# Designing a minibinder against endodeoxyribonuclease RusA

The target is endodeoxyribonuclease RusA from Collinsella.

Target sequence: MARRELIDRLEFFIPTNRVAKNGRKQGMDGLNEIVRQSRGNVHLANKRKYENERHVAKYALEAMKEAGWVADERLCFVELTFIEPDKRRDDDNVFAGAKYILDALCRPHPRGGRIIHSNGVGAFFDDDPFHVALHCKRGEPDKQNPGVRVRITRMVEDGS

Starting binder: MKRLKRIIRRMSIEALKANIELAESFIRSAKRWARRTPDEDNRRTLEKQRRFLEAVLKEMKKELKEQEKRQ

Predicted starting complex, target first:
Amino acid sequence: MARRELIDRLEFFIPTNRVAKNGRKQGMDGLNEIVRQSRGNVHLANKRKYENERHVAKYALEAMKEAGWVADERLCFVELTFIEPDKRRDDDNVFAGAKYILDALCRPHPRGGRIIHSNGVGAFFDDDPFHVALHCKRGEPDKQNPGVRVRITRMVEDGS
Amino acid sequence: MKRLKRIIRRMSIEALKANIELAESFIRSAKRWARRTPDEDNRRTLEKQRRFLEAVLKEMKKELKEQEKRQ
């Protein structure tokens, strides 16, 4: 019983996919990168968005396969811990990355005659309030291994 | 919401307490982030999440009180 409740948690780390010209690792895309992309060429913005989603999906899928994780209808508490290389970016900038992370974790599903979240790995059913509650926080900075730690806990159903 | 209420009524006191703690933590986070996000669509999503979680929290606390009275 208690051991089954522990299996209702999926945890993994997404190392950054962004490296500066000088080889220094950067945090994952935040608001500044997302806003700049929105002002620029729409095709380049879409490409960068998909790069981020595919990067997240890679690590999520590996964790899901290893844990035997299959989404269900339960409310998921999704905690994102952002590990930055330093403290220079503020929370508004850093936490903007949650959007593409959730998009990459969500199940592909129909909406308005098309499939949304087509790159999503299906760690949870939908990204609406009935299926996902989100918590963003920062961890201790790490110059060597910046990234995002993901923890998904499904609503506990003891004795079910 | 009817399905969720049925699930809540079936929870043990221990499960209710655990889920209440999670919900309270996530409500605080959603409020904090909603104030900070410059993205209007993201803010609306966070507010919807928060409102739903607050409704769930209210039901869980109600059920916890009822179960503790029967103890």

All structures and effects described here come from computation, and none has been measured in an experiment.

## The binder's middle helix and N-terminal end

The first design makes two changes in the binder's helix 2, F26Y and S29Y. All told, this variant is predicted to bind more strongly. Y26 keeps most of the phenylalanine's packing, against the target's F77, V78 and A133 to H135, and adds a hydrogen bond to the backbone of E79. S29 reached only H135, whereas Y29 lies along L134, H135 and C136. Broad rings plausibly suit these strands, though the two changes share the credit. Both are carried forward.

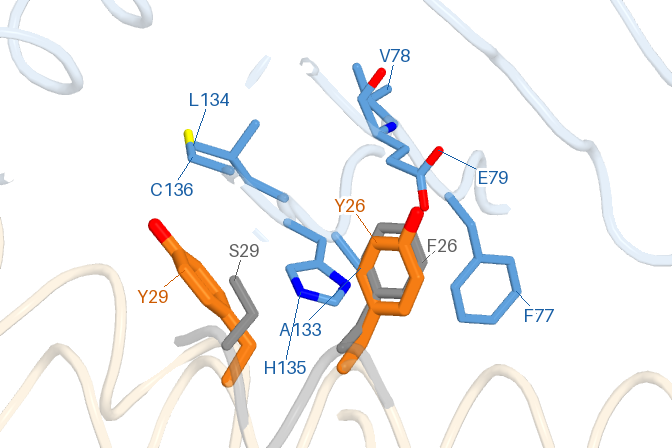
F26Y and S29Y beside the target's F77 to E79 and A133 to C136, with old side chains in gray, new ones in orange and target residues in blue. These views use one predicted model apiece and draw its polar contacts as dashes; only those that persist from model to model count as bonds in the text.

Next is L4I, in helix 1, and the computed consequence for complex formation is a large gain. The leucine grazed the target's M155, and the isoleucine only grazes L75 and M155, which hardly explains the effect. The branched side chain may settle the helix differently, since the binder's R3 gains hydrogen bonds to the target backbone at E73 and F130. I4 stays.

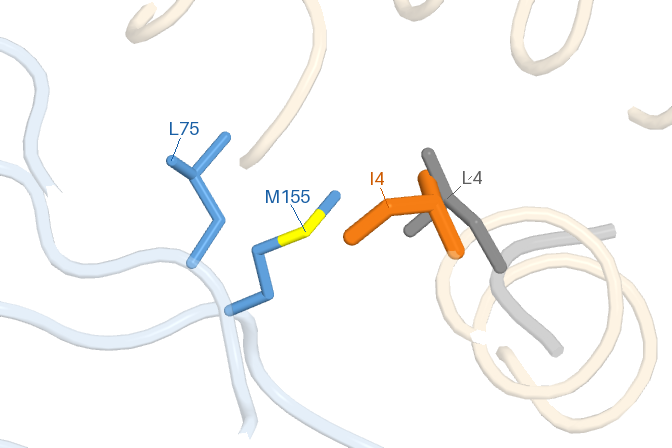
L4I near the target's L75 and M155.

With Y26W and F52M, the modelled complex seems much more loosely bound than the best design so far. W26 loses packing on the target's V78 and L134, and its backbone hydrogen bond moves from E79 to A133. In helix 3, M52 trades the target's L75 for P129 while keeping F130. The bulkier tryptophan may fit the strands poorly, but its effect is not isolated.

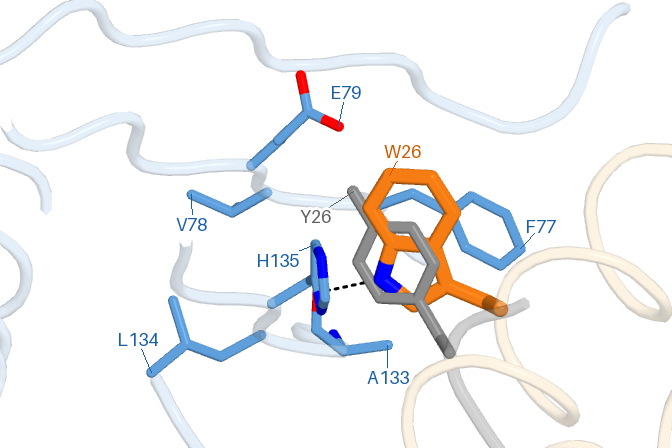
Y26W against the target's F77 to E79 and A133 to H135.

It would seem that M11S, in the loop after helix 1, leaves predicted affinity where it was. The methionine packed on the target's M155, while serine only brushes V156 and D158. The binder's I4 and I8 now pack on M155, perhaps making up the difference. The change is not kept.

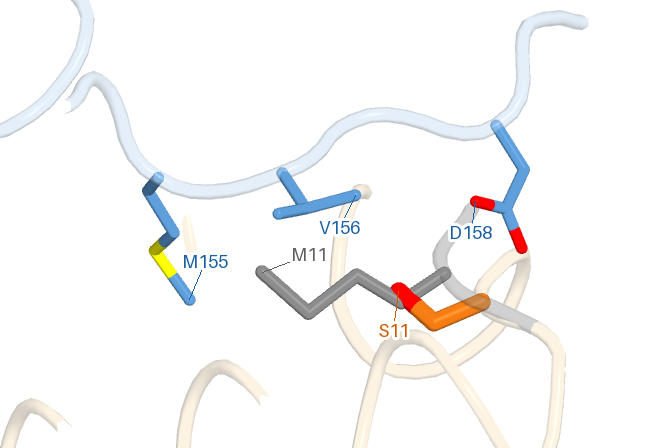
M11S near the target's M155, V156 and D158.

The variant with Y26Q and R36K, both in helix 2, is predicted to bind far more weakly. It has no reliable docked arrangement, so its contacts are unknown. Glutamine removes the ring that lay across the target's strands, and lysine replaces the arginine that formed a salt bridge with the target's D91. Lysine keeps the charge, so the missing ring is the likelier, but unproven, cause.

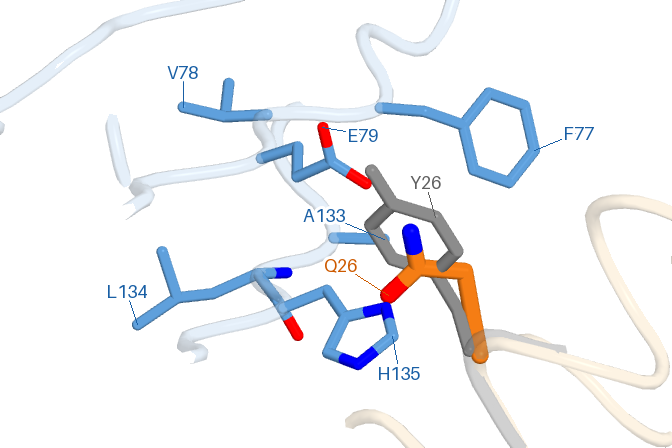
Y26Q laid onto the earlier design's pose, by the target's F77 to E79 and A133 to H135.

## Helix 1 and the patch around the target's F77

For I4R and L53M together, the predicted result is a large loss. R4 gives up isoleucine's light contacts and instead packs on the target's F130 and hydrogen-bonds to its backbone. Meanwhile the binder's R3 loses its backbone bonds to F130 and E73, forming a salt bridge with E73 instead. In helix 3, M53 keeps the target's F77 but swaps A133 for L75. Either the displaced R3 or the altered packing could be responsible.

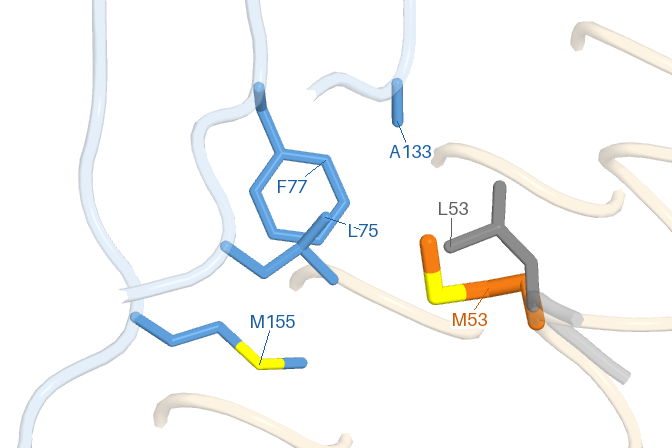
L53M among the target's L75, F77, A133 and M155.

With R3L and A23V, the complex seems far more loosely bound in the prediction, and no dependable pose emerges. A leucine side chain cannot donate the hydrogen bonds that R3 made to the target backbone at E73 and F130. Valine also adds bulk where the binder's A23 just reached the target's F77, and the two effects cannot be separated here.

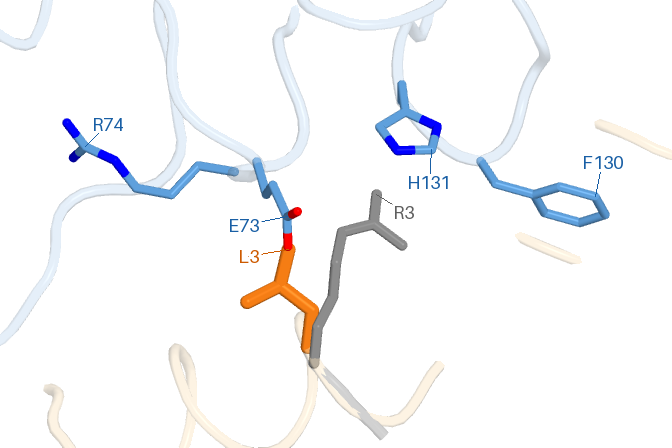
R3L laid onto the earlier design's pose, near the target's E73, R74, F130 and H131.

The pair I7M and L22I appears to leave predicted affinity lower. M7 extends from the target's R74 to M155 and E157, and I22 packs on F77 as the leucine did. The binder's R3, however, loses its bond to the backbone of F130. That bond also disappeared with M11S at no apparent cost, so the contacts do not clearly explain the decline.

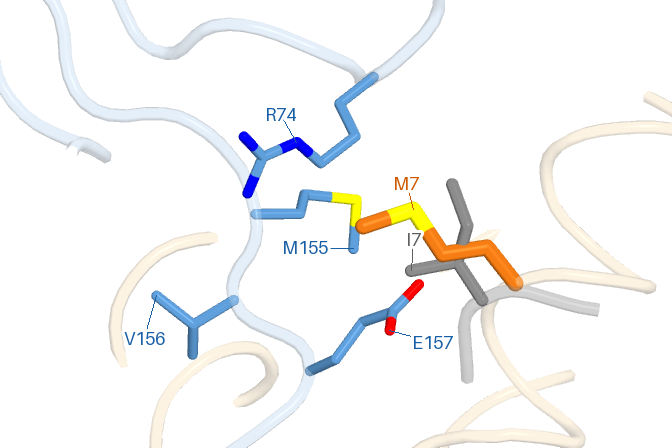
I7M beside the target's R74 and M155 to E157.

Taken together, Y26L and L53V give a variant expected to bind much more weakly. The model cannot place it with any certainty. The binder's Y26 and L53 both packed on the target's F77 and A133, so shrinking both probably leaves that patch poorly covered. Leucine also lacks the hydroxyl available for bonding to the target's E79.

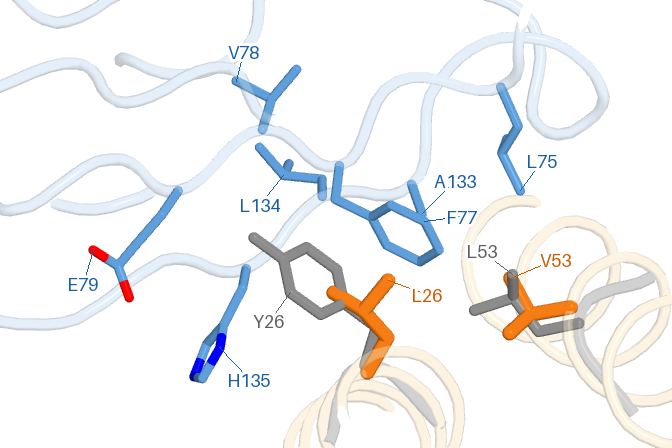
Y26L and L53V laid onto the earlier design's pose, around the target's L75, F77 to E79 and A133 to H135.

N19K and A23L, one turn apart in helix 2, bring a large computed loss, again without a trustworthy pose. N19 packed on the target's M155 and hydrogen-bonded to the backbone of V156, while A23 sat at the edge of F77. A charge next to these nonpolar residues could be costly, as could crowding from the leucine.

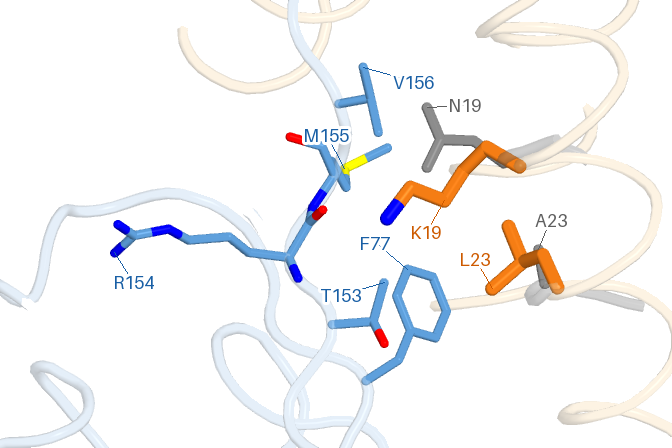
N19K and A23L laid onto the earlier design's pose, near the target's F77 and T153 to V156.

## Helix ends and the flanks of the interface

With E14P, near the start of helix 2, the predicted complex seems more tightly bound. Neither side chain makes steady contact with the target, so contacts offer no explanation. Proline is often comfortable in a helix's first turn and may stiffen the binder there. P14 joins the best design so far.

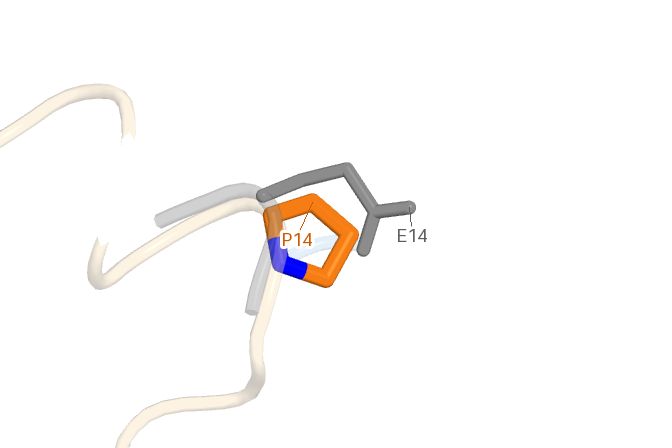
E14P, with no target residue close enough to be drawn.

M60W, in helix 3, seems to leave computed affinity much lower. Tryptophan packs on the target's M155, which methionine only skimmed. But in helix 1, R3 exchanges both backbone bonds for a salt bridge with the target's E73, and I7 loses the target's R74. The large ring may gain its contact by nudging that helix out of place.

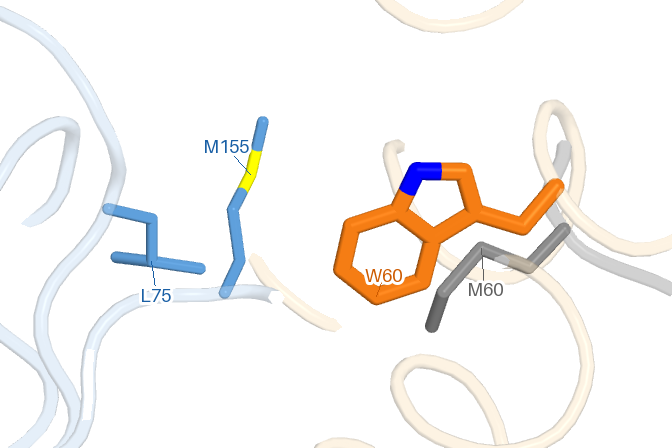
M60W next to the target's L75 and M155.

Overall, the R3Y variant is predicted to bind far more weakly. Tyrosine still packs on the target's E73, but loses H131 and both hydrogen bonds to the backbone of E73 and F130. The binder's I7 and A15 lose contacts too. This single change suggests that arginine's long, charged side chain, with its several hydrogen-bond donors, suits these target loops in a way that neither tyrosine nor leucine can match.

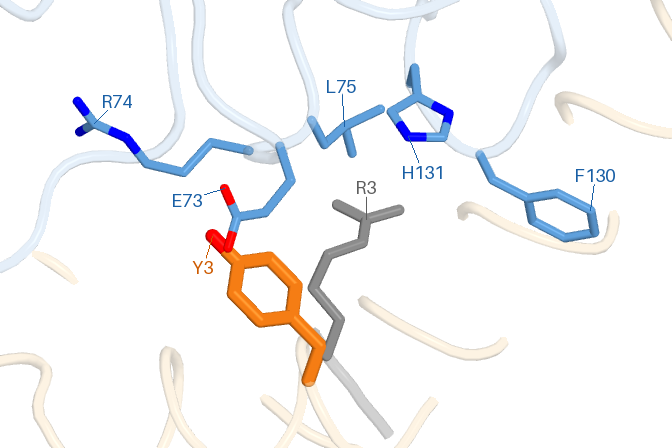
R3Y among the target's E73 to L75, F130 and H131.

The modelled consequence of Y29A and W33Y, both in helix 2, is a large loss. Y29 lay along the target's L134 to C136 and by this stage also bonded to the backbone of C136, whereas alanine reaches only H135. W33 covered the target's D91, D92 and F95, but tyrosine keeps only F95. Both changes shrink the contact surface, which probably accounts for the result.

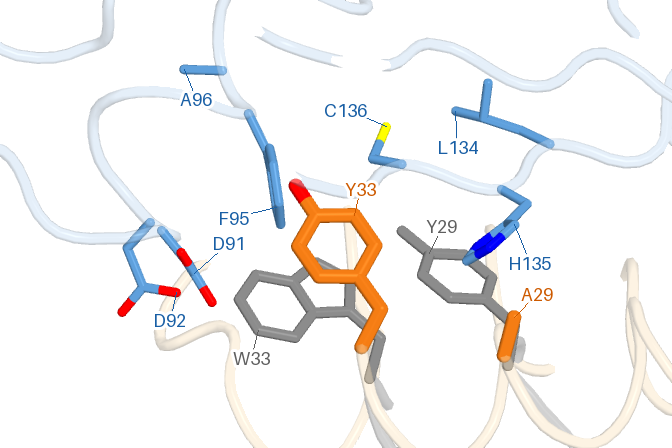
Y29A and W33Y by the target's D91, D92, F95 and L134 to C136.

With N19F, the modelled complex seems just as tightly bound. The phenylalanine gives up the hydrogen bond to the target's V156 and packs broadly on the target's I7, F77 and T153 to V156. The binder's R3 also trades its backbone bonds for a salt bridge with the target's E73. Gains and losses may cancel, and N19 is retained.

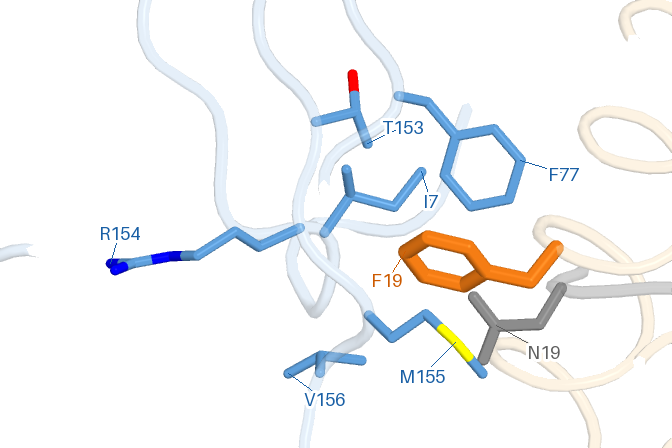
N19F against the target's I7, F77 and T153 to V156.

## The binder's loops and the rim of the site

It would seem that P38H and F52V together leave predicted affinity higher. In the loop after helix 2, proline packed on the target's D92. H38 hydrogen-bonds to it through its backbone, which unlike proline's has an NH to donate, and the binder's T37 gains a bond to D92 as well. The smaller V52 leaves the target's L75 for P129 and keeps F130, on which the binder's M1 and I4 now also pack. Either change could be responsible, and both are carried forward.

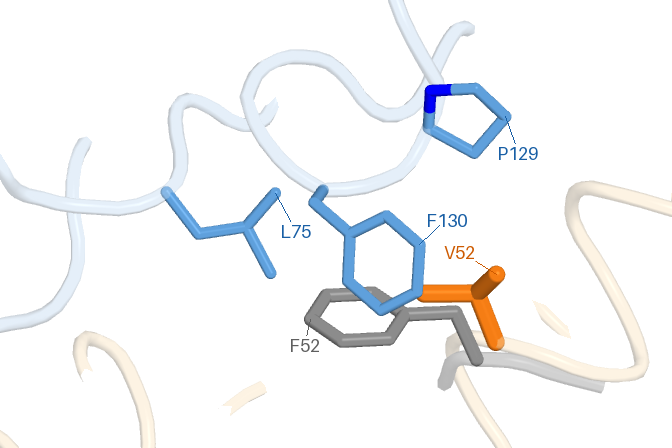
F52V beside the target's L75, P129 and F130.

On balance, the R32Q variant is predicted to bind no differently. This helix 2 arginine had only a glancing contact with the target's H135, and glutamine has no steady one, so little seems to depend on it. R32 stays.

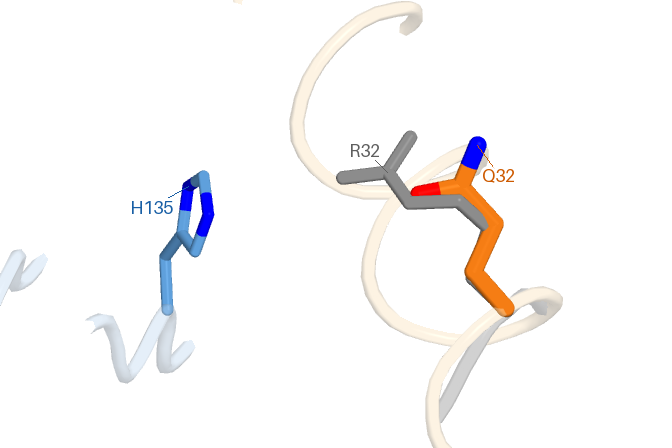
R32Q near the target's H135.

For A23T, the computed effect on complex formation is negligible. Threonine packs on the target's F77 as alanine does in the best design so far, although the binder's L53 loses that contact. The position evidently accepts a little bulk, which cautions against blaming valine for the earlier R3L and A23V result. Alanine is retained.

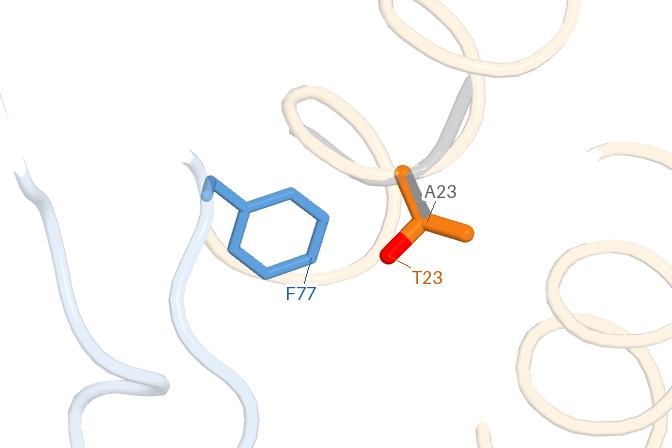
A23T against the target's F77.

With M11A, the complex again seems as tightly bound in the model. Methionine packed on the target's M155 and E157, while alanine only brushes V156 and E157. As with serine, losing the long side chain appears to cost little, and the change is not adopted.

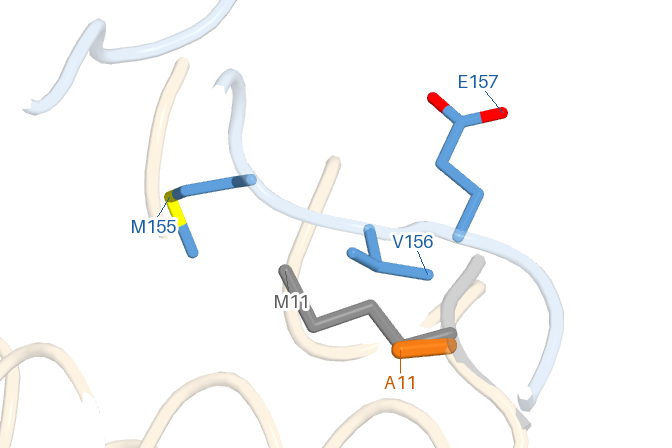
M11A near the target's M155 to E157.

## What this target wants from a binder

The best design overall carries L4I, E14P, F26Y, S29Y, P38H and F52V. It is predicted to bind far more strongly than the starting binder, with a confidently modelled interface.

Final binder: MKRIKRIIRRMSIPALKANIELAESYIRYAKRWARRTHDEDNRRTLEKQRRVLEAVLKEMKKELKEQEKRQ

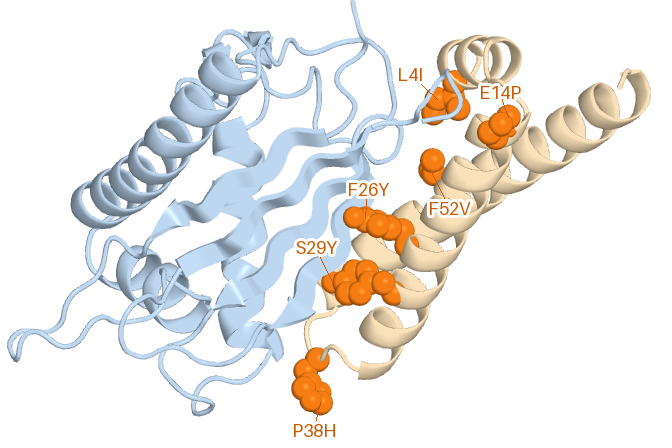
The whole final complex, with the target in pale blue, the binder in pale orange and the side chains that differ from the start as orange spheres.

The predictions favor an aromatic face on helix 2. The binder's Y26 and Y29 cover the target's strands around F77 and H135 and hydrogen-bond to their backbone, while W33 reaches F95. Beside them, L22, A23 and L53 supply nonpolar packing on the target's F77.

At one flank, the predictions favor arginine at binder position 3, facing the target's E73 and F130, with isoleucine at 4. At the other, the favored design pairs R36 with the target's D91 and offers hydrogen-bond donors at 37 and 38 to D92. Valine suffices at 52 alongside H38, and proline helps at 14 without touching the target. Binder positions 11 and 32 tolerate smaller side chains, 19 accepts phenylalanine and 23 accepts threonine, all without predicted gain.

The clearest things to avoid are tyrosine at binder position 3 and tryptophan at 60. Replacing Y26, or shrinking Y29 and W33, is also disfavored, though that evidence comes from paired changes. More contact at one position is not enough, since the predictions favor side chains that fit while leaving the rest of the interface in place.